Interviewer: The target is a SnoaL-like domain-containing protein from Pseudomonadota: MTLPAPIETYFTAEAPQEGPRFAAAFAPEAIVHDEGKSHRGPAEIEAWWKAAKAKYRHRAEPLEVTEARGKTVVRARVSGHFPGSPAMLTFTFGLSGDRITDLRIGG

The starting nanobody, numbered sequentially along its chain, is: QLQLVESGGGLVQAGGSMRLSCAASGFIRGYRMGWHRQAPGKQRELVAKILFRFTYYDDSVKGRFTISRDNTKNTVYLQMNSLKVEDTAVYYCAASRGSSDDAWDYWGQGTQVTVSS

This is the structural model for those sequences.
């Protein structure tokens, strides 16, 4: 199974100047749930992503992709400047067309 | 600008093996890397691609060709086994940040592979 296009964009964006490309993967109404917080819309999501990169300097390597309950579920090894690195995290994506509509990140 | 240089082509007998390499001028982590080929008088076609650990192969090469990457050396490989005369072509390395098979941003100059009977 290959990664859907917006999910490829999600995992391949790394440098802060790629923020517009990262944000373009998300639908205007998209919501990201991470660390007990929600980020709504591409502008807030881009800001969240930039802050997380600055704080953790993390890299994610997707290892498995599955489909469950209409969602695309990605297991990834995430390494960075945080206790317990590297960690296995689960990214649950909702997609509509070629855009991410929701994302939940968890252990 | 990412520059790509292929090597490892040449003449090989049918049934033989050959390994192509593609050296990149910069970091390739996060790029979709691919090998294409073009036989005389034919259109260039995708042979194999890799993004992270996810690979794709054209049906004509499945089970015979293996794409791999070494991000520490910024190099992509194509291991070609059980070669057939039909595999004769110029092989090109390509790279993309997009997800479309038609949207390859960077190309090498190509390396000739000739399979003799």
């Amino acid at each position: 199974m290959t990664l859907p296009a917006p999910i490829e964009t999600y995992f391949t964006a790394e440098a802060p100047q790629e923020g517009p490309r990262f944000a373009a993967a998300f639908a205007p109404e998209a919501i990201v749930h991470d660390e007990g917080k929600s980020h709504r819309g591409p502008a807030e999501i881009e800001a969240w992503w930039k802050a997380a990169k600055a704080k953790y300097r993390h890299r994610a390597e997707p290892l498995e992709v599955t489909e469950a309950r209409g969602k695309t579920v990605v297991r990834a090894r995430v390494s960075g400047h945080f206790p317990g690195s590297p960690a296995m995290l689960t990214f649950t994506f909702g997609l509509s067309g070629d855009r991410i509509t929701d994302l939940r990140i968890g252990g | 600008q990412l520059q790509l240089v292929e090597s490892g082509g040449g003449l090989v007998q049918a049934g033989g093996s050959m390994r192509l390499s593609c050296a990149a001028s910069g970091f390739i982590r996060g790029y979709r890397m691919g090998w294409h080929r073009q036989a005389p008088g034919k259109q260039r076609e995708l042979v194999a691609k890799i993004l992270f650990r996810f690979t794709y192969y054209d049906d004509s090469v499945k089970g015979r060709f293996t794409i791999s990457r070494d991000n520490t050396k910024n190099t992509v490989y194509l291991q070609m086994n059980s070669l057939k005369v039909e595999d004769t072509a110029v092989y090109y390395c390509a790279a993309s940040r997009g997800s479309s098979d038609d949207a390859w941003d960077y190309w090498g100059q190509g390396t000739q592979v000739t399979v003799s009977s």

Designer: All structures and binding changes here are computed predictions, not measurements.

Interviewer: How does a candidate with the swaps R53A, F54L and S99G fare?

Designer: It ranks higher and becomes the current lead. In CDR2, A53 keeps arginine's contact with target L63, while L54 still lies against target L3, L63 and V65, trading P62 for E64. In CDR3, G99 exchanges packing on target A5 for a backbone hydrogen bond to E8, perhaps through glycine's flexibility. Binder Y56 and R97 also gain contacts, and no single swap can take the credit.

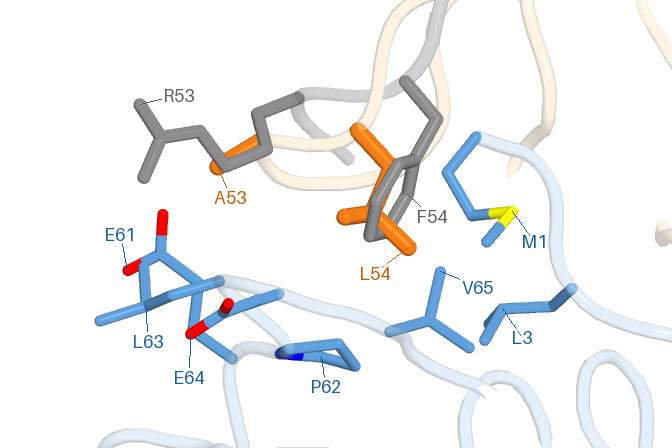
F54L and R53A near target L3 and L63, with old side chains gray, new ones orange and target residues blue. Here and below, any dashes link polar atoms that lie close in one sampled model; a bond that most other predictions lack is treated as absent in the text.

Interviewer: What about R29D, R97Y and G98Y?

Designer: They are predicted to be severely damaging, leaving no reliable pose. In the current lead, R29 in CDR1 and R97 in CDR3 form salt bridges with target E14 and E18, respectively. Both positive charges disappear, and aspartate may repel E14.

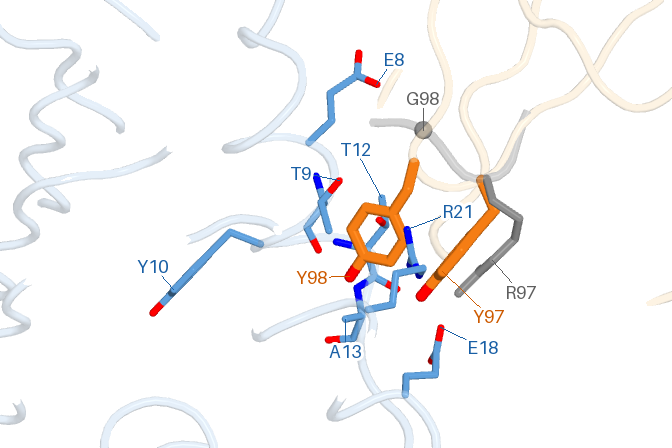
R97Y and G98Y laid onto the earlier pose, near target T12, E18 and R21.

Interviewer: And L54P, G98N and D101Y?

Designer: That candidate ranks far lower and cannot be placed with confidence. Binder G98 and D101 only graze the target, so I suspect proline, which could distort CDR2 while removing leucine's packing.

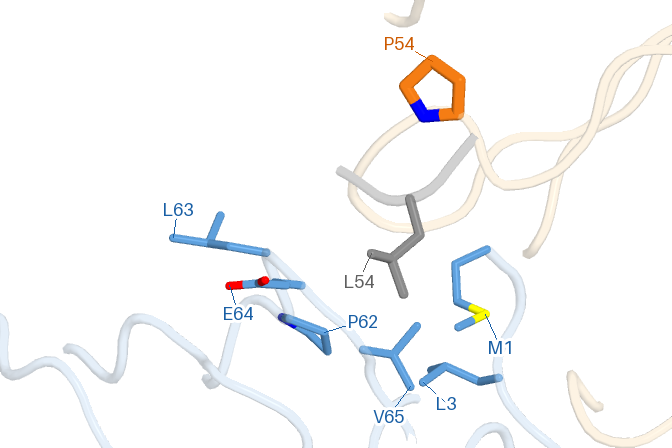
L54P laid onto the earlier pose, near target L3, L63 and V65.

Interviewer: What happens with R32N, F52L and L54F?

Designer: They are computed to be highly unfavorable, and the binding mode is uncertain. Neutral asparagine cannot replace the salt bridge from R32 in CDR1 to target E8. Leucine may also underfill the space where F52 in CDR2 spans the target's helix at F11 and T12 and its strand at E61 and P62.

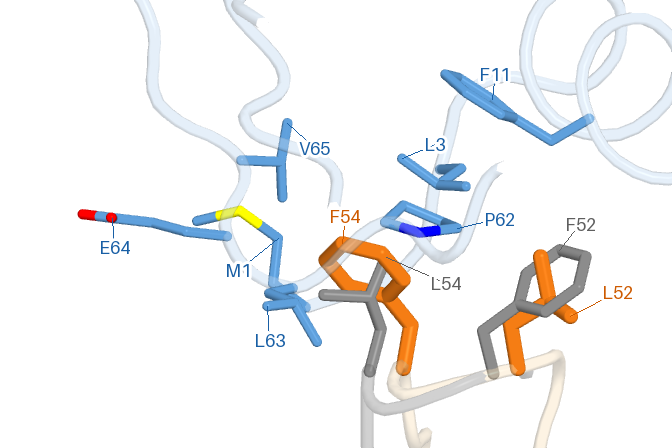
L54F and F52L near target F11, P62 and L63.

Interviewer: How about A53V, L54F and G99S?

Designer: This candidate ranks lower. V53 still meets target L63 and F54 adds P62, but S99 loses the backbone hydrogen bond to target E8. Binder Y56 also leaves target T2, and R97 loses a backbone bond to target T12. Those losses may outweigh the added packing.

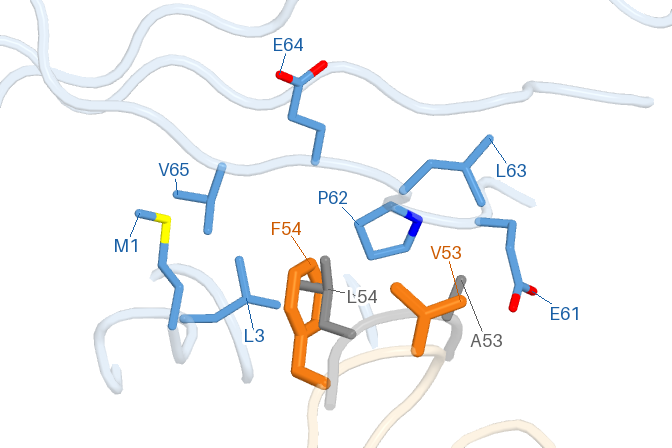
L54F and A53V near target P62 and L63.

Interviewer: What do R29Q, L54F and G99L do?

Designer: They are predicted to be very damaging, and no dependable pose emerges. Glutamine lacks the charge that pairs with target E14, and leucine at binder position 99 may disturb the backbone's approach to target E8.

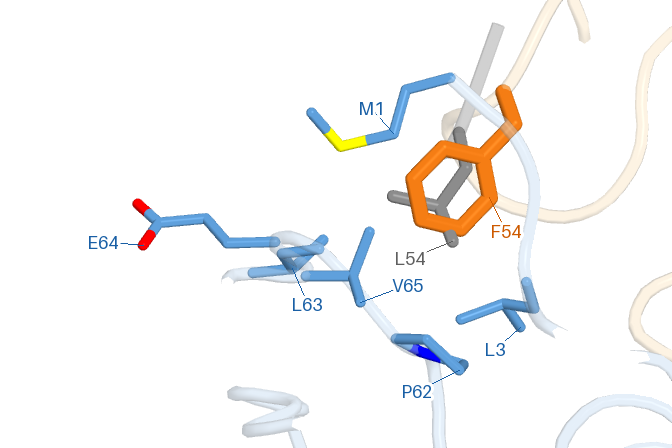
L54F near target L3, L63 and V65.

Interviewer: Suppose the swaps are G30Y, F52W and G99M?

Designer: The candidate ranks much lower, with its placement unresolved. All three add bulk where the binder meets the target's helix, around E8, F11 and T12, so crowding is plausible.

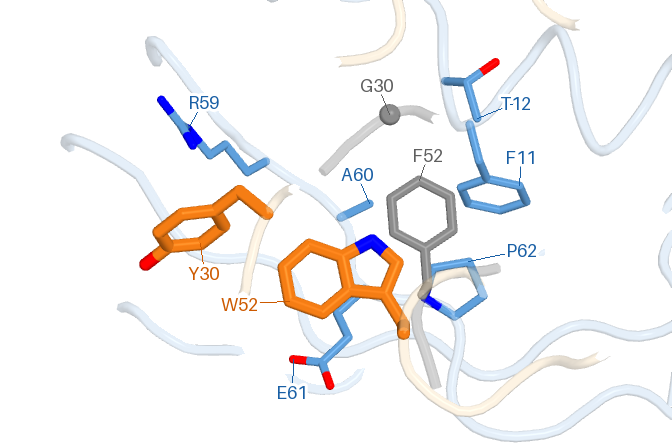
F52W and G30Y near target F11, T12 and P62.

Interviewer: And L54V, G99R and S100N?

Designer: These are computed to be strongly unfavorable, without a trustworthy pose. Valine may not reach as far as leucine into the target's hydrophobic patch. Arginine might seem suited to target E8, but G99 bonds there through its backbone, which a long side chain could displace.

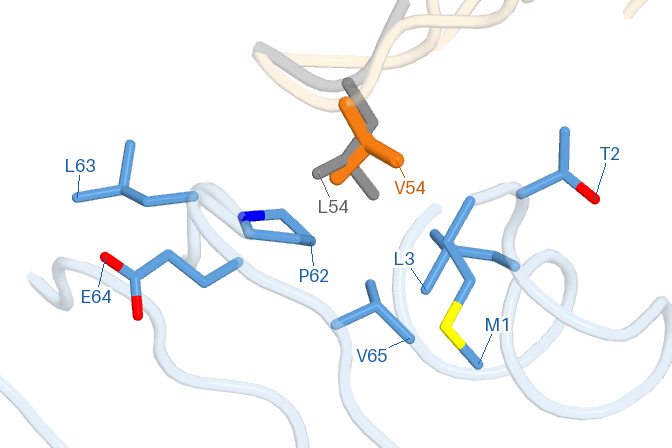
L54V near target L3, L63 and V65.

Interviewer: What about G30N, S100G and A103N?

Designer: They are predicted to be advantageous, making this the current lead. In CDR1, G30 only brushes target T12, whereas N30 packs against it and hydrogen-bonds to its backbone, a good use of a small amide. In CDR3, G100 makes little contact and N103 none that persists. N30 is the likeliest contributor, though it is not isolated.

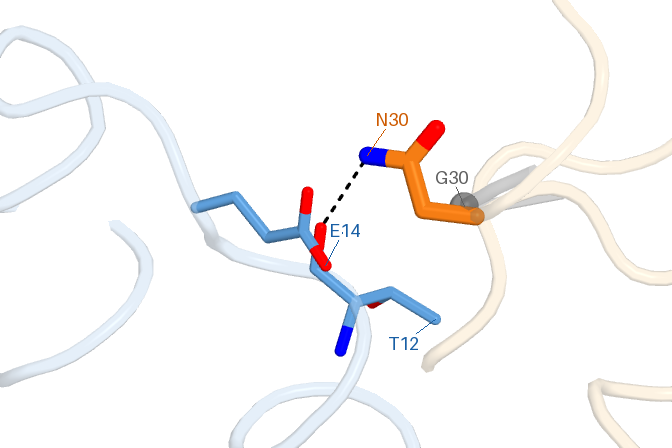
G30N near target T12 and E14.

Interviewer: How do F52T, L54A and T55M fare?

Designer: They rank far lower, with no convincing pose. Shrinking binder F52 and L54 probably strips away much of CDR2's hydrophobic packing against target L3, F11, P62 and L63. Methionine at 55, where threonine only skims target M1, evidently does not compensate.

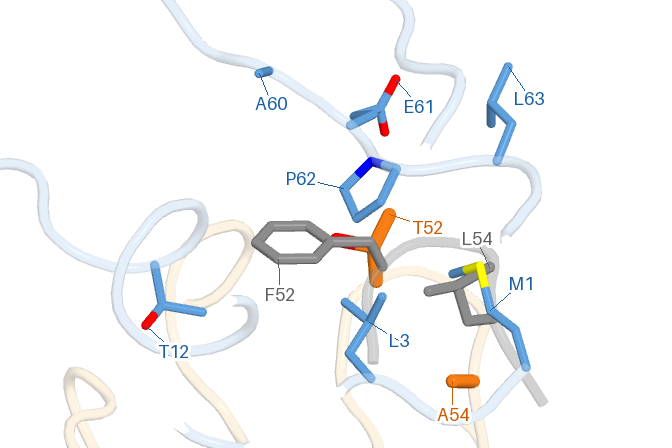
F52T and L54A near target L3, T12 and P62.

Interviewer: What of R32Q, R97K and G100A?

Designer: The set is predicted to be severely damaging, and the complex is left undefined. Glutamine gives up the salt bridge to target E8. Lysine keeps a charge for target E18 but has a different reach and bonding geometry, and its own effect cannot be separated here.

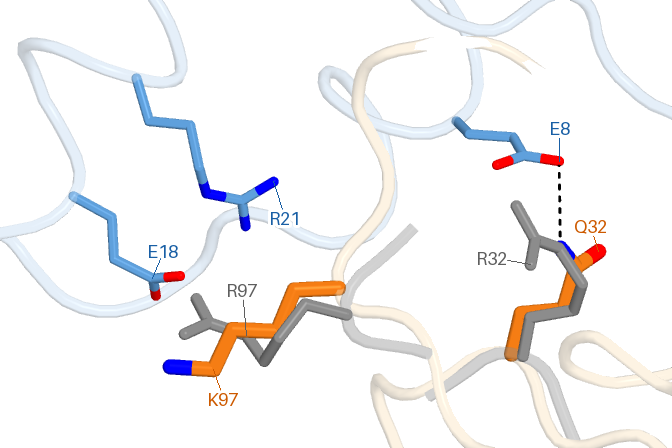
R97K and R32Q near target E8, E18 and R21.

Interviewer: And R32K, L54Y and G99H?

Designer: They are computed to be very unfavorable, again without a reliable pose. Keeping a positive charge at binder position 32 is not enough in this combination. Both that swap and G99H alter partners of target E8, while tyrosine may crowd leucine's site.

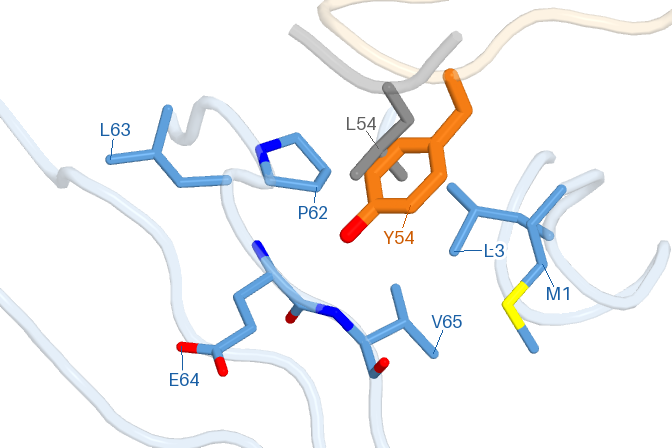
L54Y near target L3, P62 and L63.

Interviewer: What happens with A53R, L54F and N103D?

Designer: The candidate ranks lower. R53 still contacts target L63 but lacks alanine's backbone-to-backbone hydrogen bond with P62. F54 reaches more of the target, adding M1 and V65, yet binder K49 and Y56 both lose target T2, suggesting that CDR2 sits less well. D103 has no lasting contact.

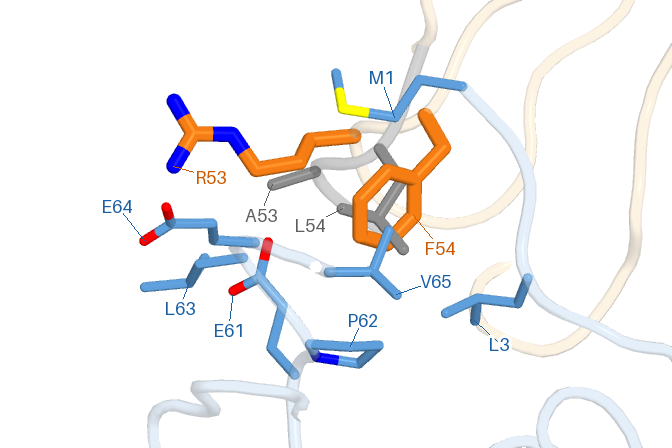
L54F and A53R near target M1, P62, L63 and V65.

Interviewer: How about A53R, G99S and G100S?

Designer: They are predicted to be strongly damaging. R53 gains a salt bridge with target E61 but also approaches the target's positive R77. The backbone bonds from binder 53, 97 and 99 to target P62, T12 and E8 disappear, and L54 loses target L63 and E64. New polar contacts apparently cannot offset this.

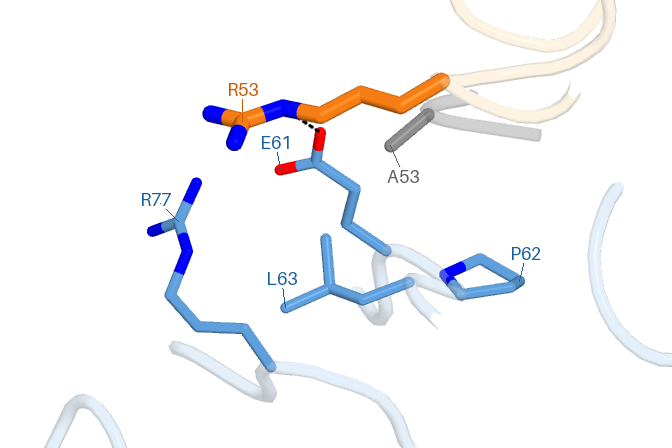
A53R near target E61, L63 and R77.

Interviewer: What do Y56S, D101G and W104Y do?

Designer: They are computed to be favorable and carry forward into the current lead. The contacts do not explain why. In CDR2, S56 only grazes target T2, where tyrosine packs, and in CDR3 neither G101 nor Y104 touches the target consistently.

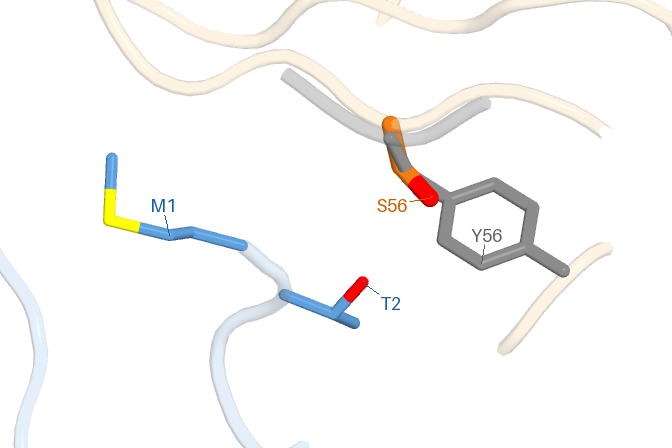
Y56S near target M1 and T2.

Interviewer: And A53V, S96I and G100S?

Designer: They are predicted to be tolerated, ranking about level, so the current lead stays. Valine keeps alanine's contact with target L63, while I96 and S100 make no steady contact. Elsewhere, gains such as a backbone bond from binder G98 to target T12 may balance packing lost by binder N30 and L54.

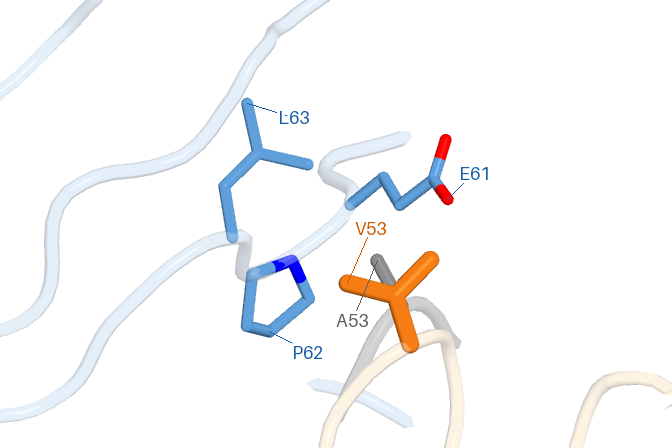
A53V near target E61, P62 and L63.

Interviewer: What about R29T, F52L and R97Q?

Designer: That candidate ranks far lower and has no credible pose. It removes the charges paired with target E14 and E18 along with the aromatic ring against F11, T12 and P62. Any of these could matter.

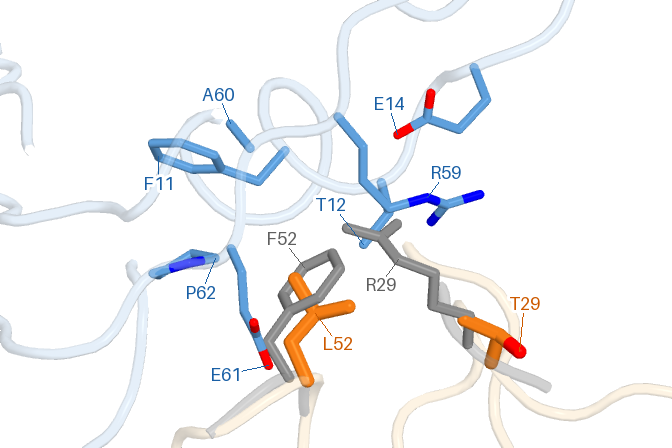
F52L and R29T near target F11, E14 and P62.

Interviewer: How do R29H, L54F and G99N fare?

Designer: They are computed to be highly unfavorable. H29 hydrogen-bonds to target E14 and R59 but loses arginine's salt bridge and its bond to the backbone of target A60. N99 loses the backbone bond to target E8. F54 adds target V65, seemingly too little to compensate.

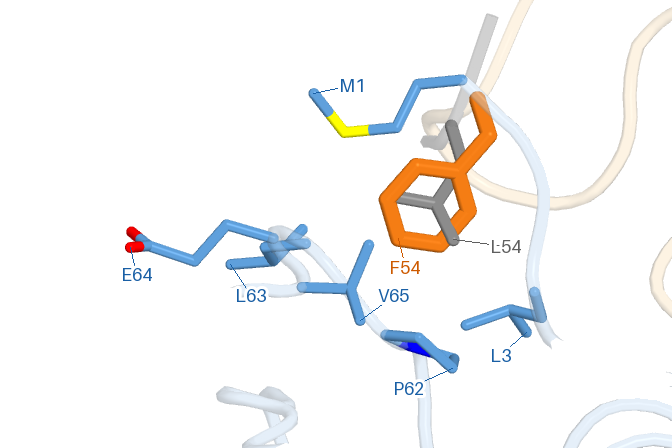
L54F near target L3, L63 and V65.

Interviewer: Which candidate is best overall?

Designer: The one carrying G30N, R53A, F54L, Y56S, S99G, S100G, D101G, A103N and W104Y. It ranks far higher than the start, with a confidently predicted interface: QLQLVESGGGLVQAGGSMRLSCAASGFIRNYRMGWHRQAPGKQRELVAKILFALTSYDDSVKGRFTISRDNTKNTVYLQMNSLKVEDTAVYYCAASRGGGGDNYDYWGQGTQVTVSS

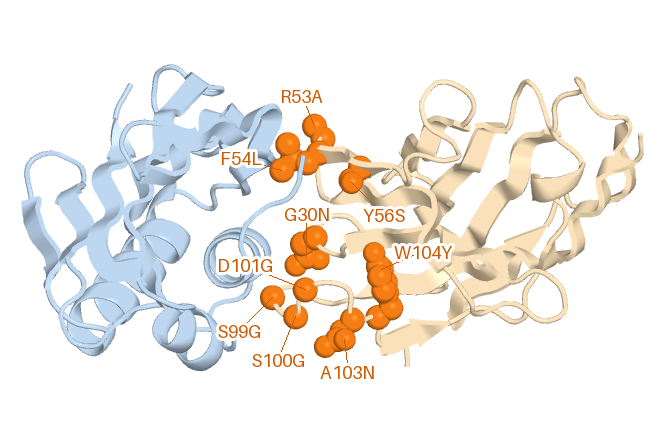
The final complex, with the target pale blue, the binder pale orange and side chains that differ from the start as orange spheres.

Interviewer: What does this target want from a binder?

Designer: The predictions favor arginines at binder positions 29, 32 and 97, paired with target E14, E8 and E18. In CDR2, they favor phenylalanine at 52 against target F11, T12 and P62, a small hydrophobic residue at 53 beside target L63, and leucine at 54 between the target's N-terminus and its strand. They also favor asparagine at 30, bonding to the backbone of target T12, and glycine at 99, whose own backbone reaches target E8.

Because the swaps come in groups, each preference is an inference. Still, the predictions argue against replacing those arginines or F52, putting arginine at 53, making 54 aromatic or smaller, or giving 99 a side chain. Extra contacts seem a poor trade when they cost a salt bridge or a backbone hydrogen bond.